# Side-chain substitutions in an antibody Fv directed at an ArsR-family regulator

The target, an ArsR-family transcriptional regulator from Enterobacterales, is represented by this sequence: MQLEEVAKALKELGHPTRLFIFKHLVKAGEQGLPVGELQKQLGIPSSTLSHHISALVSVGLVTQKPGESNAHVRLSI

The starting antibody Fv has these variable domains: VH: EVQLVQSGAEVKKPGSSVKVSCKASGYTISTSAVHWVRQAPGQSLEWIGYILELLGEEDYNQKFKNRATLTVDNPTNTAYMELSSLRSEDTAFYYCVNSIHGFDYWGQGTLVTVSS VL: DIQLTQSPSTLSASVGDRVTITCRASESLYLDGIDNLTWFQQKPGKAPKLLMYAASTLQSGVPSRFSGSGSGTEFTLTISSLQPDDFATYYCQQDKSEPISFGQGTKVEVK

The predicted pose of the binder on its target:
């Protein structure tokens, strides 16, 4: 893993909401967590939550298949 | 049991400000978003904004962005909504709402009447 | 901004009737496997009460005569057999994107 990739990932985790999301997904393990459960716990609009999850996906920390309700920590990181 | 209890009704003059309180019991108010919603008499509901104090997130309906301020006081477990530069069209019931399932727990509402 | 339009605005019905209320969104409410539409019931002088969320998921403690259907831009609330406690105003709401918005309401009143 290159320093550039690690630096991008750490930058995204510097946001409190994204760090909160990532911590919960790590605790959930391989099964991941439904996005609706995260939204319910936070109480923020679903597009705001989706934006945060997409940021984590874009730097390779999280995976979510199109149309899937669950998000997962990326195992190969 | 989760409960949200709001401050009492207010009568205000145009140009003044109002601060409505919302005290939570049964959970810690800072740990999930507190939304504020108003309803003019006989009208539909209108979203003002939210604050999620634990994570430093807040956002406002652009209609209110320069007049509304949302805060949380952790020691008292109380959320506040302040609306400034009041007009007659701000006459409404104001609700605080917190949610486990998307707007599930509502305060009892606070009537704010703005008249000269 | 997402507008929600309910129909009808007012509905006169009798106890035992099947009641259907629709909510149309100006854009899709679907995101991440969920339709982000919520239904509330409100009685005069009271705060709204959550009936169902995610278009069709019934809130705990809400009678099974209430059901929700639809996806994307068109949603329906159905009361299979109207009871005296069901005379109220009903609102749809979206929390997909800001500003969070509500339908104009549907008043269900005694015929």
């Amino acid at each position: 893993m290159q320093l550039e990739e690690v630096a991008k990932a750490l930058k995204e985790l510097g946001h409190p909401t994204r760090l909160f999301i990532f911590k919960h997904l790590v605790k959930a393990g391989e099964q991941g967590l439904p996005v609706g459960e995260l939204q319910k716990q936070l109480g923020i609009p679903s597009s705001t939550l989706s934006h945060h999850i997409s940021a984590l996906v874009s730097v390779g920390l999280v995976t979510q298949k199109p149309g899937e309700s669950n998000a997962h920590v990326r195992l190969s990181i | 049991e989760v409960q949200l209890v709001q401050s009492g009704a207010e009568v205000k003059k145009p140009g003044s400000s109002v601060k409505v309180s919302c005290k939570a019991s049964g959970y810690t108010i800072s740990t999930s978003a507190v939304h504020w919603v108003r309803q003019a008499p006989g009208q539909s509901l209108e979203w003002i904004g939210y604050i999620l104090e634990l994570l430093g997130e807040e956002d406002y309906n652009q209609k209110f962005k320069n007049r509304a301020t949302l805060t949380v006081d952790n020691p008292t477990n109380t959320a506040y909504m302040e609306l400034s530069s009041l007009r007659s069209e701000d006459t409404a019931f104001y609700y605080c709402v917190n949610s486990i399932h998307g707007f599930d727990y509502w305060g009892q509402g606070t009537l704010v009447t703005v008249s000269s | 901004d997402i507008q929600l339009t309910q129909s009808p605005s007012t509905l006169s019905a009798s106890v035992g009737d099947r009641v259907t209320i629709t909510c149309r969104a100006s854009e899709s409410l679907y995101l991440d496997g969920i339709d982000n539409l919520t239904w509330f019931q409100q009685k005069p002088g009271k705060a709204p009460k959550l009936l169902m969320y995610a278009a069709s998921t019934l809130q705990s403690g809400v009678p099974s005569r209430f059901s929700g259907s639809g996806s994307g831009t068109e949603f329906t609330l159905t009361i299979s057999s109207l009871q005296p406690d069901d005379f109220a105003t009903y609102y749809c709401q979206q929390d997909k994107s800001e500003p969070i918005s509500f339908g104009q309401g549907t008043k269900v009143e005694v015929k």

Residues are numbered sequentially along each chain. The site centers on target residues Leu42 to Ser50. The heavy chain binds the backbone of Leu42 and Gly43, covers Ile44 and Pro45, and reaches a helical patch at Pro16, Thr17 and Phe20. The light chain meets Gln39 and the serines at 46, 47 and 50.

All structures and effects on binding described here come from computation, not experiment. Each step is compared with the reference, the best design up to that point.

## Step 1

Heavy-chain H35N and light-chain D32S + S97K are computed to be unfavorable. Heavy-chain His35 hydrogen-bonds to the backbone of target Gly43, which the shorter Asn only grazes. Light-chain Ser32 stays against target Val35 but lacks the Asp's bond to Ser50, and position 97 remains marginal. The missing hydrogen bonds plausibly explain the result.

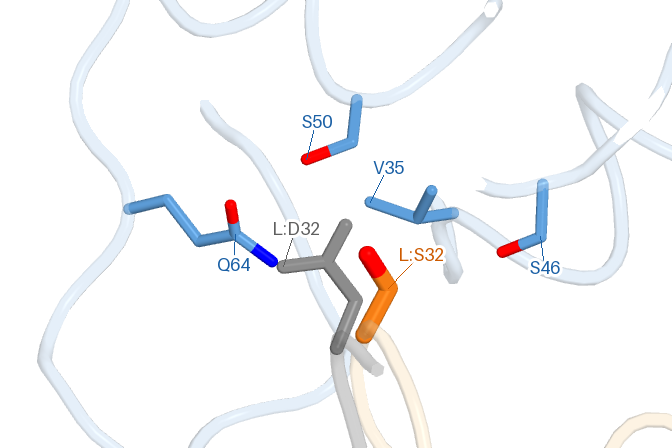
Light-chain D32S near target Val35 and Ser50, with the old side chain gray, the new one orange and target residues blue. Here and below, any dashes link polar atoms that lie close in one sampled model; the text follows the consensus of the predictions, so the two can differ.

## Step 2

Heavy-chain S32E with light-chain D95S + K96Y gives a predicted loss. Light-chain Tyr96 adds contact with target Ser46 and Ser47, but Ser95 lacks the Asp's bond to Gln39. Heavy-chain Glu32 hardly reaches the target, and neighboring Ala33 loses its backbone bond to target Leu42. These losses may outweigh what Tyr adds.

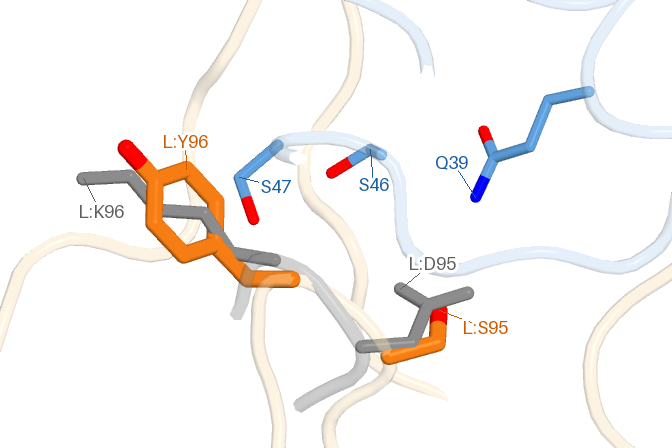
Light-chain D95S + K96Y with target Gln39, Ser46 and Ser47.

## Step 3

Heavy-chain S32E + L55I + I100Q is computed to be unfavorable. Ile55 covers the same target patch as Leu, Gln100 stays peripheral, and Glu32 has no lasting contact. Heavy-chain Ala33 and Leu52 both lose their hold on target Leu42. The Ala33 bond has now vanished in both S32E variants, suggesting that Glu disturbs this loop.

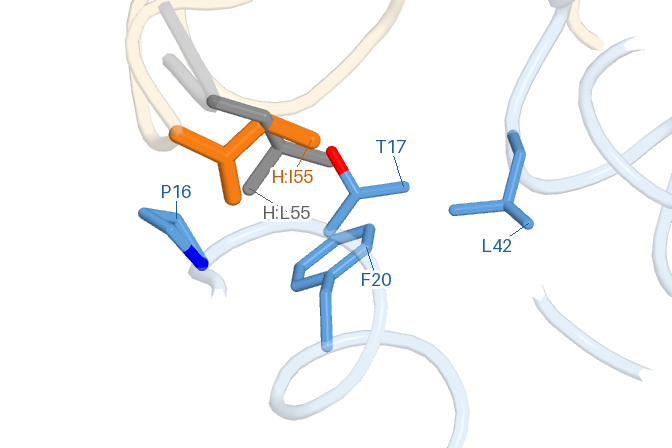
Heavy-chain L55I beside target Pro16, Thr17 and Phe20.

## Step 4

A predicted loss follows heavy-chain A33T + I100D with light-chain G33L. Heavy-chain Thr33 still bonds to the backbone of target Leu42, but no longer through its own backbone, while Asp100 only brushes Lys40. Light-chain Leu33 newly reaches target Glu68 and Ser69. That extra contact may not offset the altered backbone pairing and the looser fit of heavy-chain Glu57 against target Thr17.

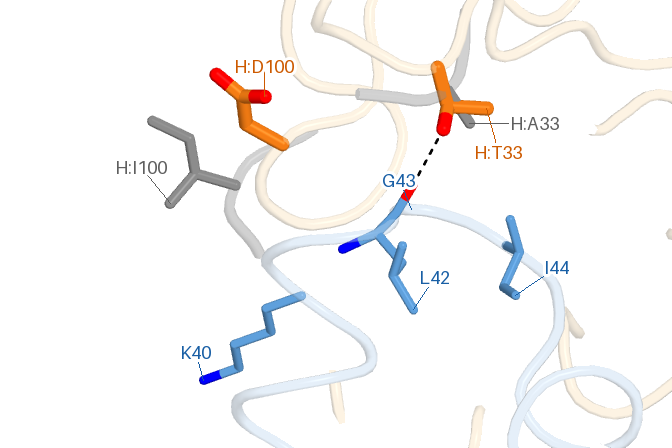
Heavy-chain A33T + I100D near target Lys40, Leu42 and Gly43.

## Step 5

Heavy-chain L52Y with light-chain L31F + N36Q is computed to be strongly unfavorable. No reliable complex emerges, so only the original contacts can be read. Heavy-chain Leu52 rests on target Leu42, light-chain Leu31 lies across the target serines, and light-chain Asn36 bonds to Ser46. Each replacement is larger, making crowding a possible cause.

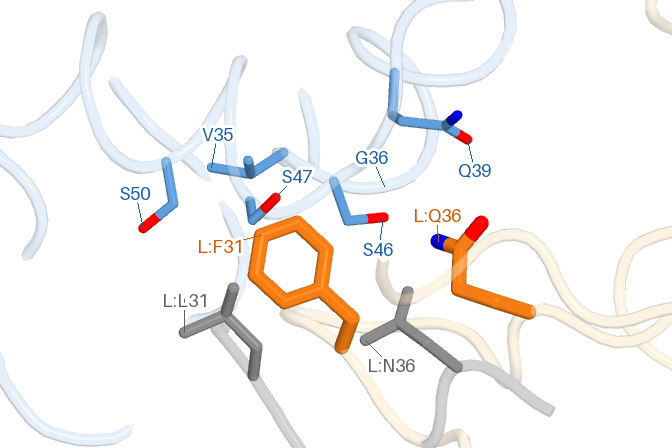
Light-chain L31F + N36Q with target Ser46, Ser47 and Ser50.

## Step 6

Heavy-chain Y50R + L52V with light-chain L31I brings a large predicted loss, and the binding geometry is uncertain. Heavy-chain Tyr50 ordinarily covers target Ile44 and Pro45, a nonpolar surface poorly suited to a charged Arg. Val and Ile remain hydrophobic but branch nearer the backbone than Leu, which could also spoil the fit.

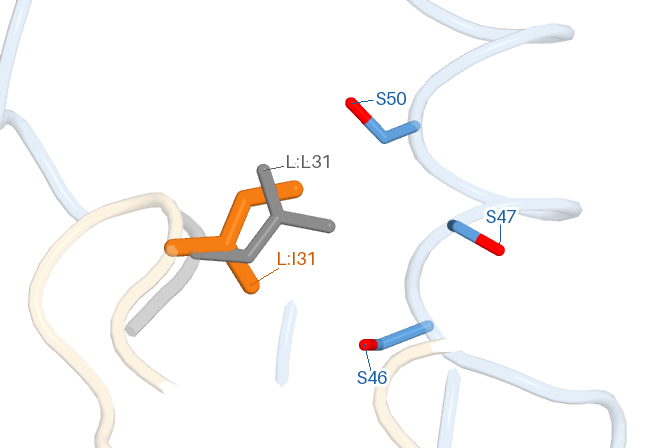
Light-chain L31I, superimposed on the reference pose, near target Ser46, Ser47 and Ser50.

## Step 7

Heavy-chain A33N + L55F with light-chain L31V is computed to be very unfavorable. The model cannot place this variant with confidence. Asn enlarges a small residue that lies against target Gly43, Phe adds bulk at the helical patch, and Val shortens the side chain over the serines. Any of these could contribute.

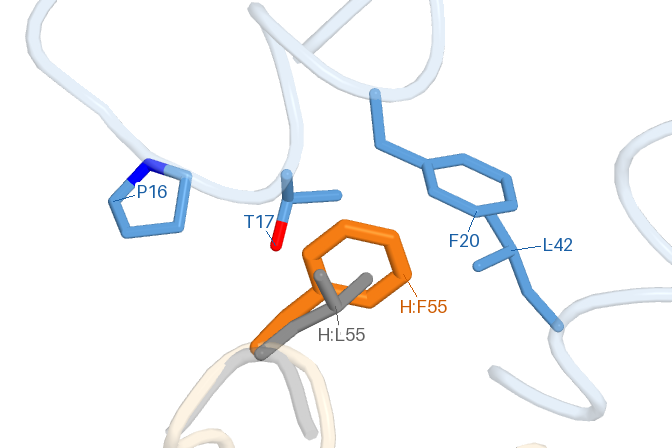
Heavy-chain L55F, overlaid on the reference pose, beside target Pro16, Thr17 and Phe20.

## Step 8

For heavy-chain S32V with light-chain L31D + K96F, the predicted loss is large, and no dependable pose results. Heavy-chain Ser32 is peripheral, and light-chain Lys96 binds target Ser47 through its backbone, which Phe could in principle also do. Asp31 is the likelier liability, since it may bury a charge where Leu packed.

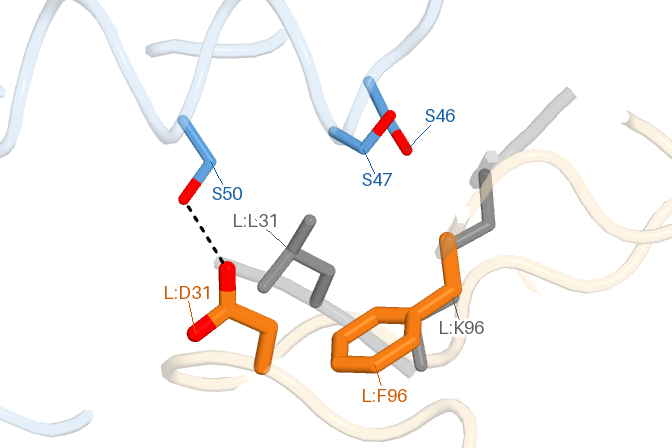
Light-chain L31D + K96F with target Ser46, Ser47 and Ser50.

## Step 9

Heavy-chain S32A + L55F with light-chain L31Y is computed to be highly unfavorable. Its placement is unresolved. The Ala is a modest change at the rim, whereas the aromatic rings replace leucines at the helical patch and the serines, where their rigid shapes may not fit.

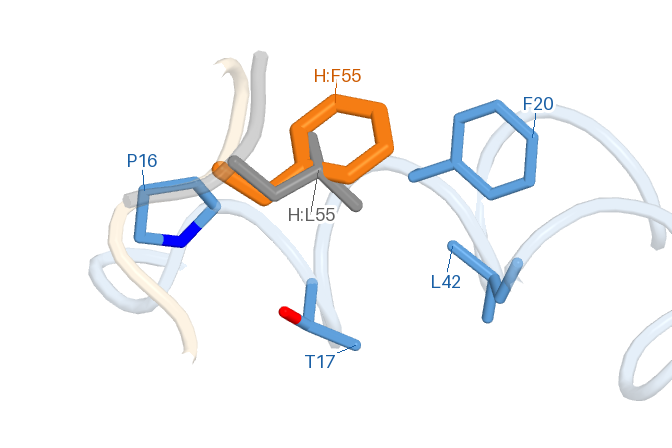
Heavy-chain L55F near target Pro16, Thr17 and Phe20.

## Step 10

Heavy-chain S32R + H101K with light-chain K96Y yields a predicted loss. Heavy-chain Arg32 gains a bond to the backbone of target Gln41, while Lys101, like His, only skims Lys40. Light-chain Tyr96 again adds contact with target Ser46 and Ser47, and light-chain Asp32 leaves Val35. With so much contact gained, the outcome has no clear structural explanation.

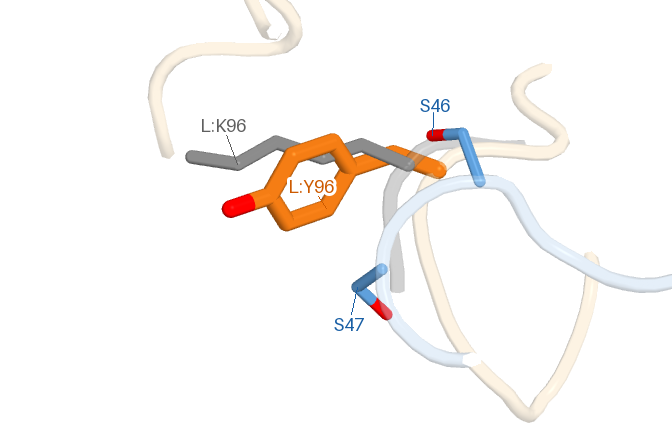
Light-chain K96Y beside target Ser46 and Ser47.

## Step 11

Heavy-chain A33D + L55Y with light-chain L31Q produces a large predicted loss, leaving no trustworthy structure. Asp would put a charge near the backbone carbonyls of target Leu42 and Gly43. Tyr and Gln introduce polar groups where leucines packed, and their separate effects are unknown.

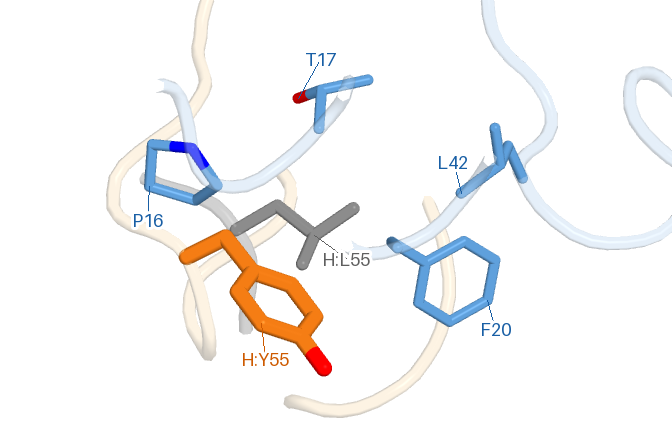
Heavy-chain L55Y, placed on the reference pose, with target Pro16, Thr17 and Phe20.

## Step 12

Heavy-chain L52M with light-chain D95F + E98Q is computed to be roughly neutral, and the reference stands. Light-chain Phe95 trades the bond to target Gln39 for packing on Gln39 and Gly43 through Pro45, while keeping its backbone bond to Ser46. Light-chain Gln98 exchanges contact with target Pro45 for a bond to Thr48. Heavy-chain Met52 largely withdraws from target Leu42, and Ser99 gains a bond to Gly43. These changes appear to cancel.

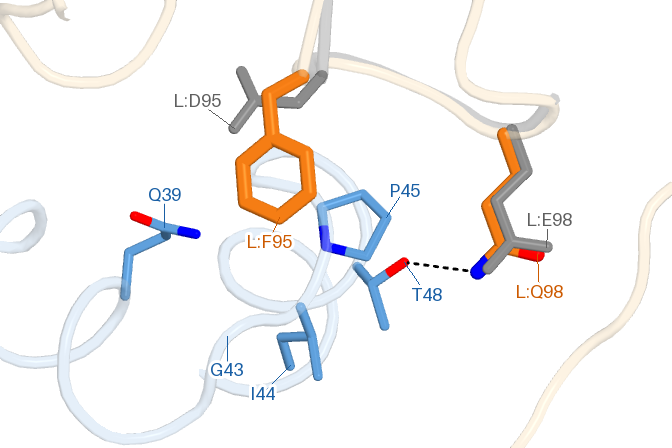
Light-chain D95F + E98Q with target Gln39, Pro45 and Thr48.

## Step 13

Heavy-chain L52I with light-chain L31F + G33P is computed to be strongly unfavorable, again without a credible pose. Light-chain Gly33 has no stable target contact, but Pro could constrain its loop. Every variant that has lost its pose replaces light-chain Leu31, which implicates that residue, although it is never changed alone.

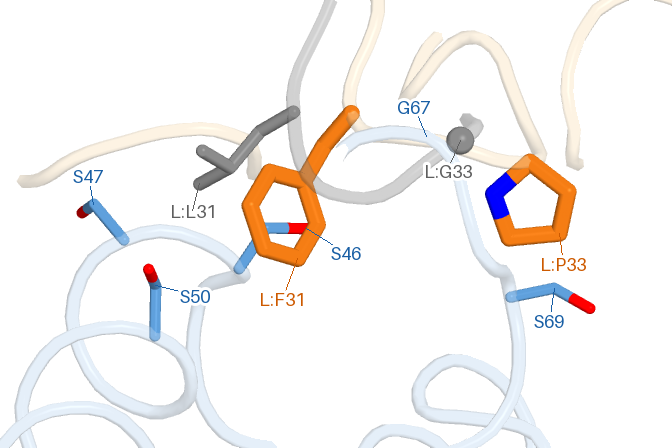
Light-chain L31F + G33P near target Ser46, Ser47, Ser50 and Ser69.

## Step 14

Heavy-chain G102S with light-chain T57K + K96A gives a predicted gain and becomes the reference. Heavy-chain Ser102 just reaches target Gln39, and light-chain position 57 stays clear of the target. Light-chain Ala96 gives up the bonds to target Ser47, and Asp95 loses its bond to Gln39. Meanwhile, heavy-chain Ala33, His35 and Glu57 gain packing on target Ile44, Pro45 and His52, respectively. The Fv may be settling closer on its heavy-chain side.

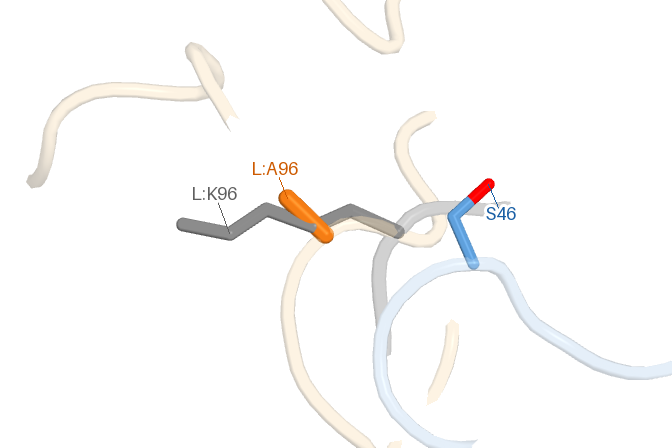
Light-chain K96A beside target Ser46.

## Step 15

Heavy-chain L54E + H101K with light-chain E98D is computed to be favorable and is carried forward as the reference. Heavy-chain position 54 has no persistent contact before or after, and 101 still grazes target Lys40. Light-chain Glu98, which in the preceding reference touches target Pro45 and bonds to Thr48, becomes an Asp that only brushes Ser47. These contacts do not account for the gain.

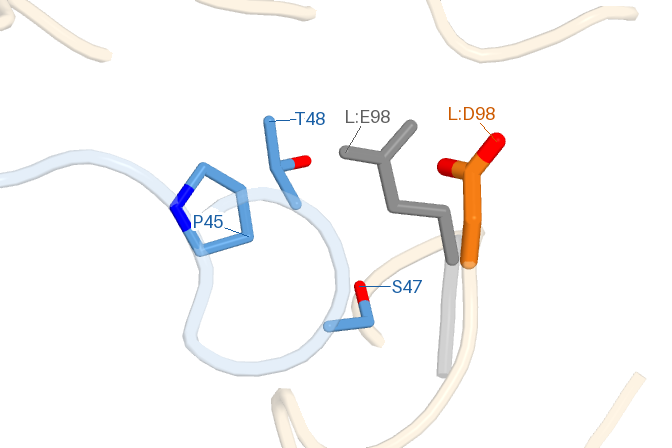
Light-chain E98D with target Pro45, Ser47 and Thr48.

## Step 16

Heavy-chain S32R + I100Y with light-chain A96K causes a large predicted loss. Heavy-chain Arg32 is marginal, and Tyr100 loses the faint contact that Ile had with target Lys40. Light-chain Lys96 restores bonding to target Ser47, and Asp95 regains Gln39, but heavy-chain packing on Ile44, Pro45 and Thr17 diminishes. This near reversal of step 14 suggests that a small residue at 96 helps the heavy chain settle, though the accompanying substitutions prevent firm attribution.

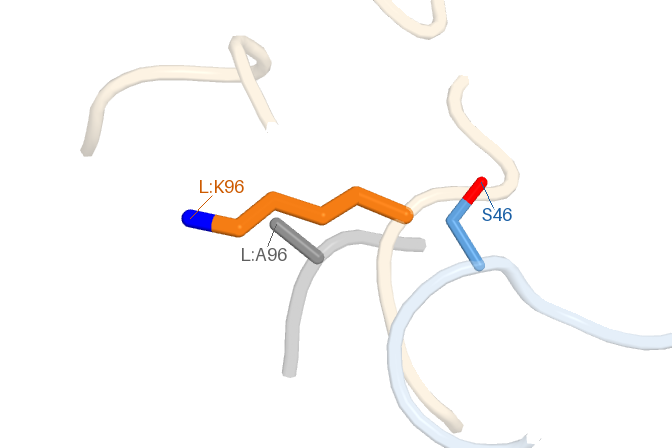
Light-chain A96K near target Ser46.

## The resulting design and the preferences of the site

The best design is that of step 15, a large predicted gain over the start with a confidently modelled interface. It carries heavy-chain L54E + H101K + G102S and light-chain T57K + K96A + E98D.

Its sequences are: VH: EVQLVQSGAEVKKPGSSVKVSCKASGYTISTSAVHWVRQAPGQSLEWIGYILEELGEEDYNQKFKNRATLTVDNPTNTAYMELSSLRSEDTAFYYCVNSIKSFDYWGQGTLVTVSS VL: DIQLTQSPSTLSASVGDRVTITCRASESLYLDGIDNLTWFQQKPGKAPKLLMYAASKLQSGVPSRFSGSGSGTEFTLTISSLQPDDFATYYCQQDASDPISFGQGTKVEVK

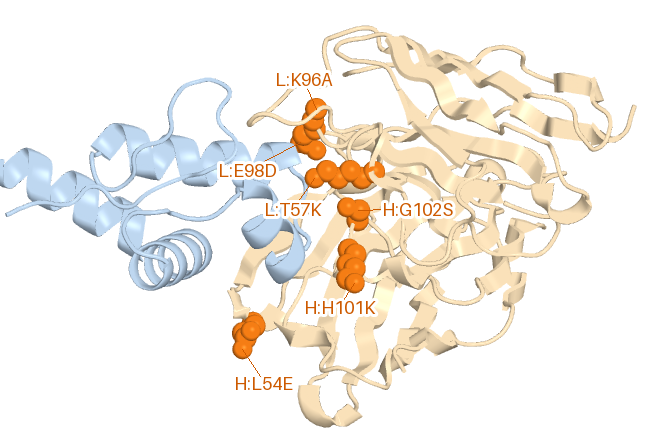
The final complex, with the target pale blue, the binder pale orange and side chains that differ from the start as orange spheres.

The predictions favor a close fit around target Leu42 to Pro45. In the heavy chain, this means a small Ala33 for backbone pairing, His35 and Ser99 to bond to Gly43, and an aromatic Tyr50 over Ile44 and Pro45. Aliphatic Leu52 and Leu55 cover target Leu42 and the helical patch, while Glu57 bonds to Thr17 and His52.

At the target serines, the favored light chain keeps Leu31 for packing and Asp32, Asn36 and Asp95 for hydrogen bonds, with small residues at 96 and 98. Because substitutions are always combined, each individual preference is an inference. The predictions argue most strongly against replacing light-chain Leu31, and more tentatively against bulk at light-chain 96 or heavy-chain 32 and 33. Added contacts at the rim do not by themselves bring a predicted gain.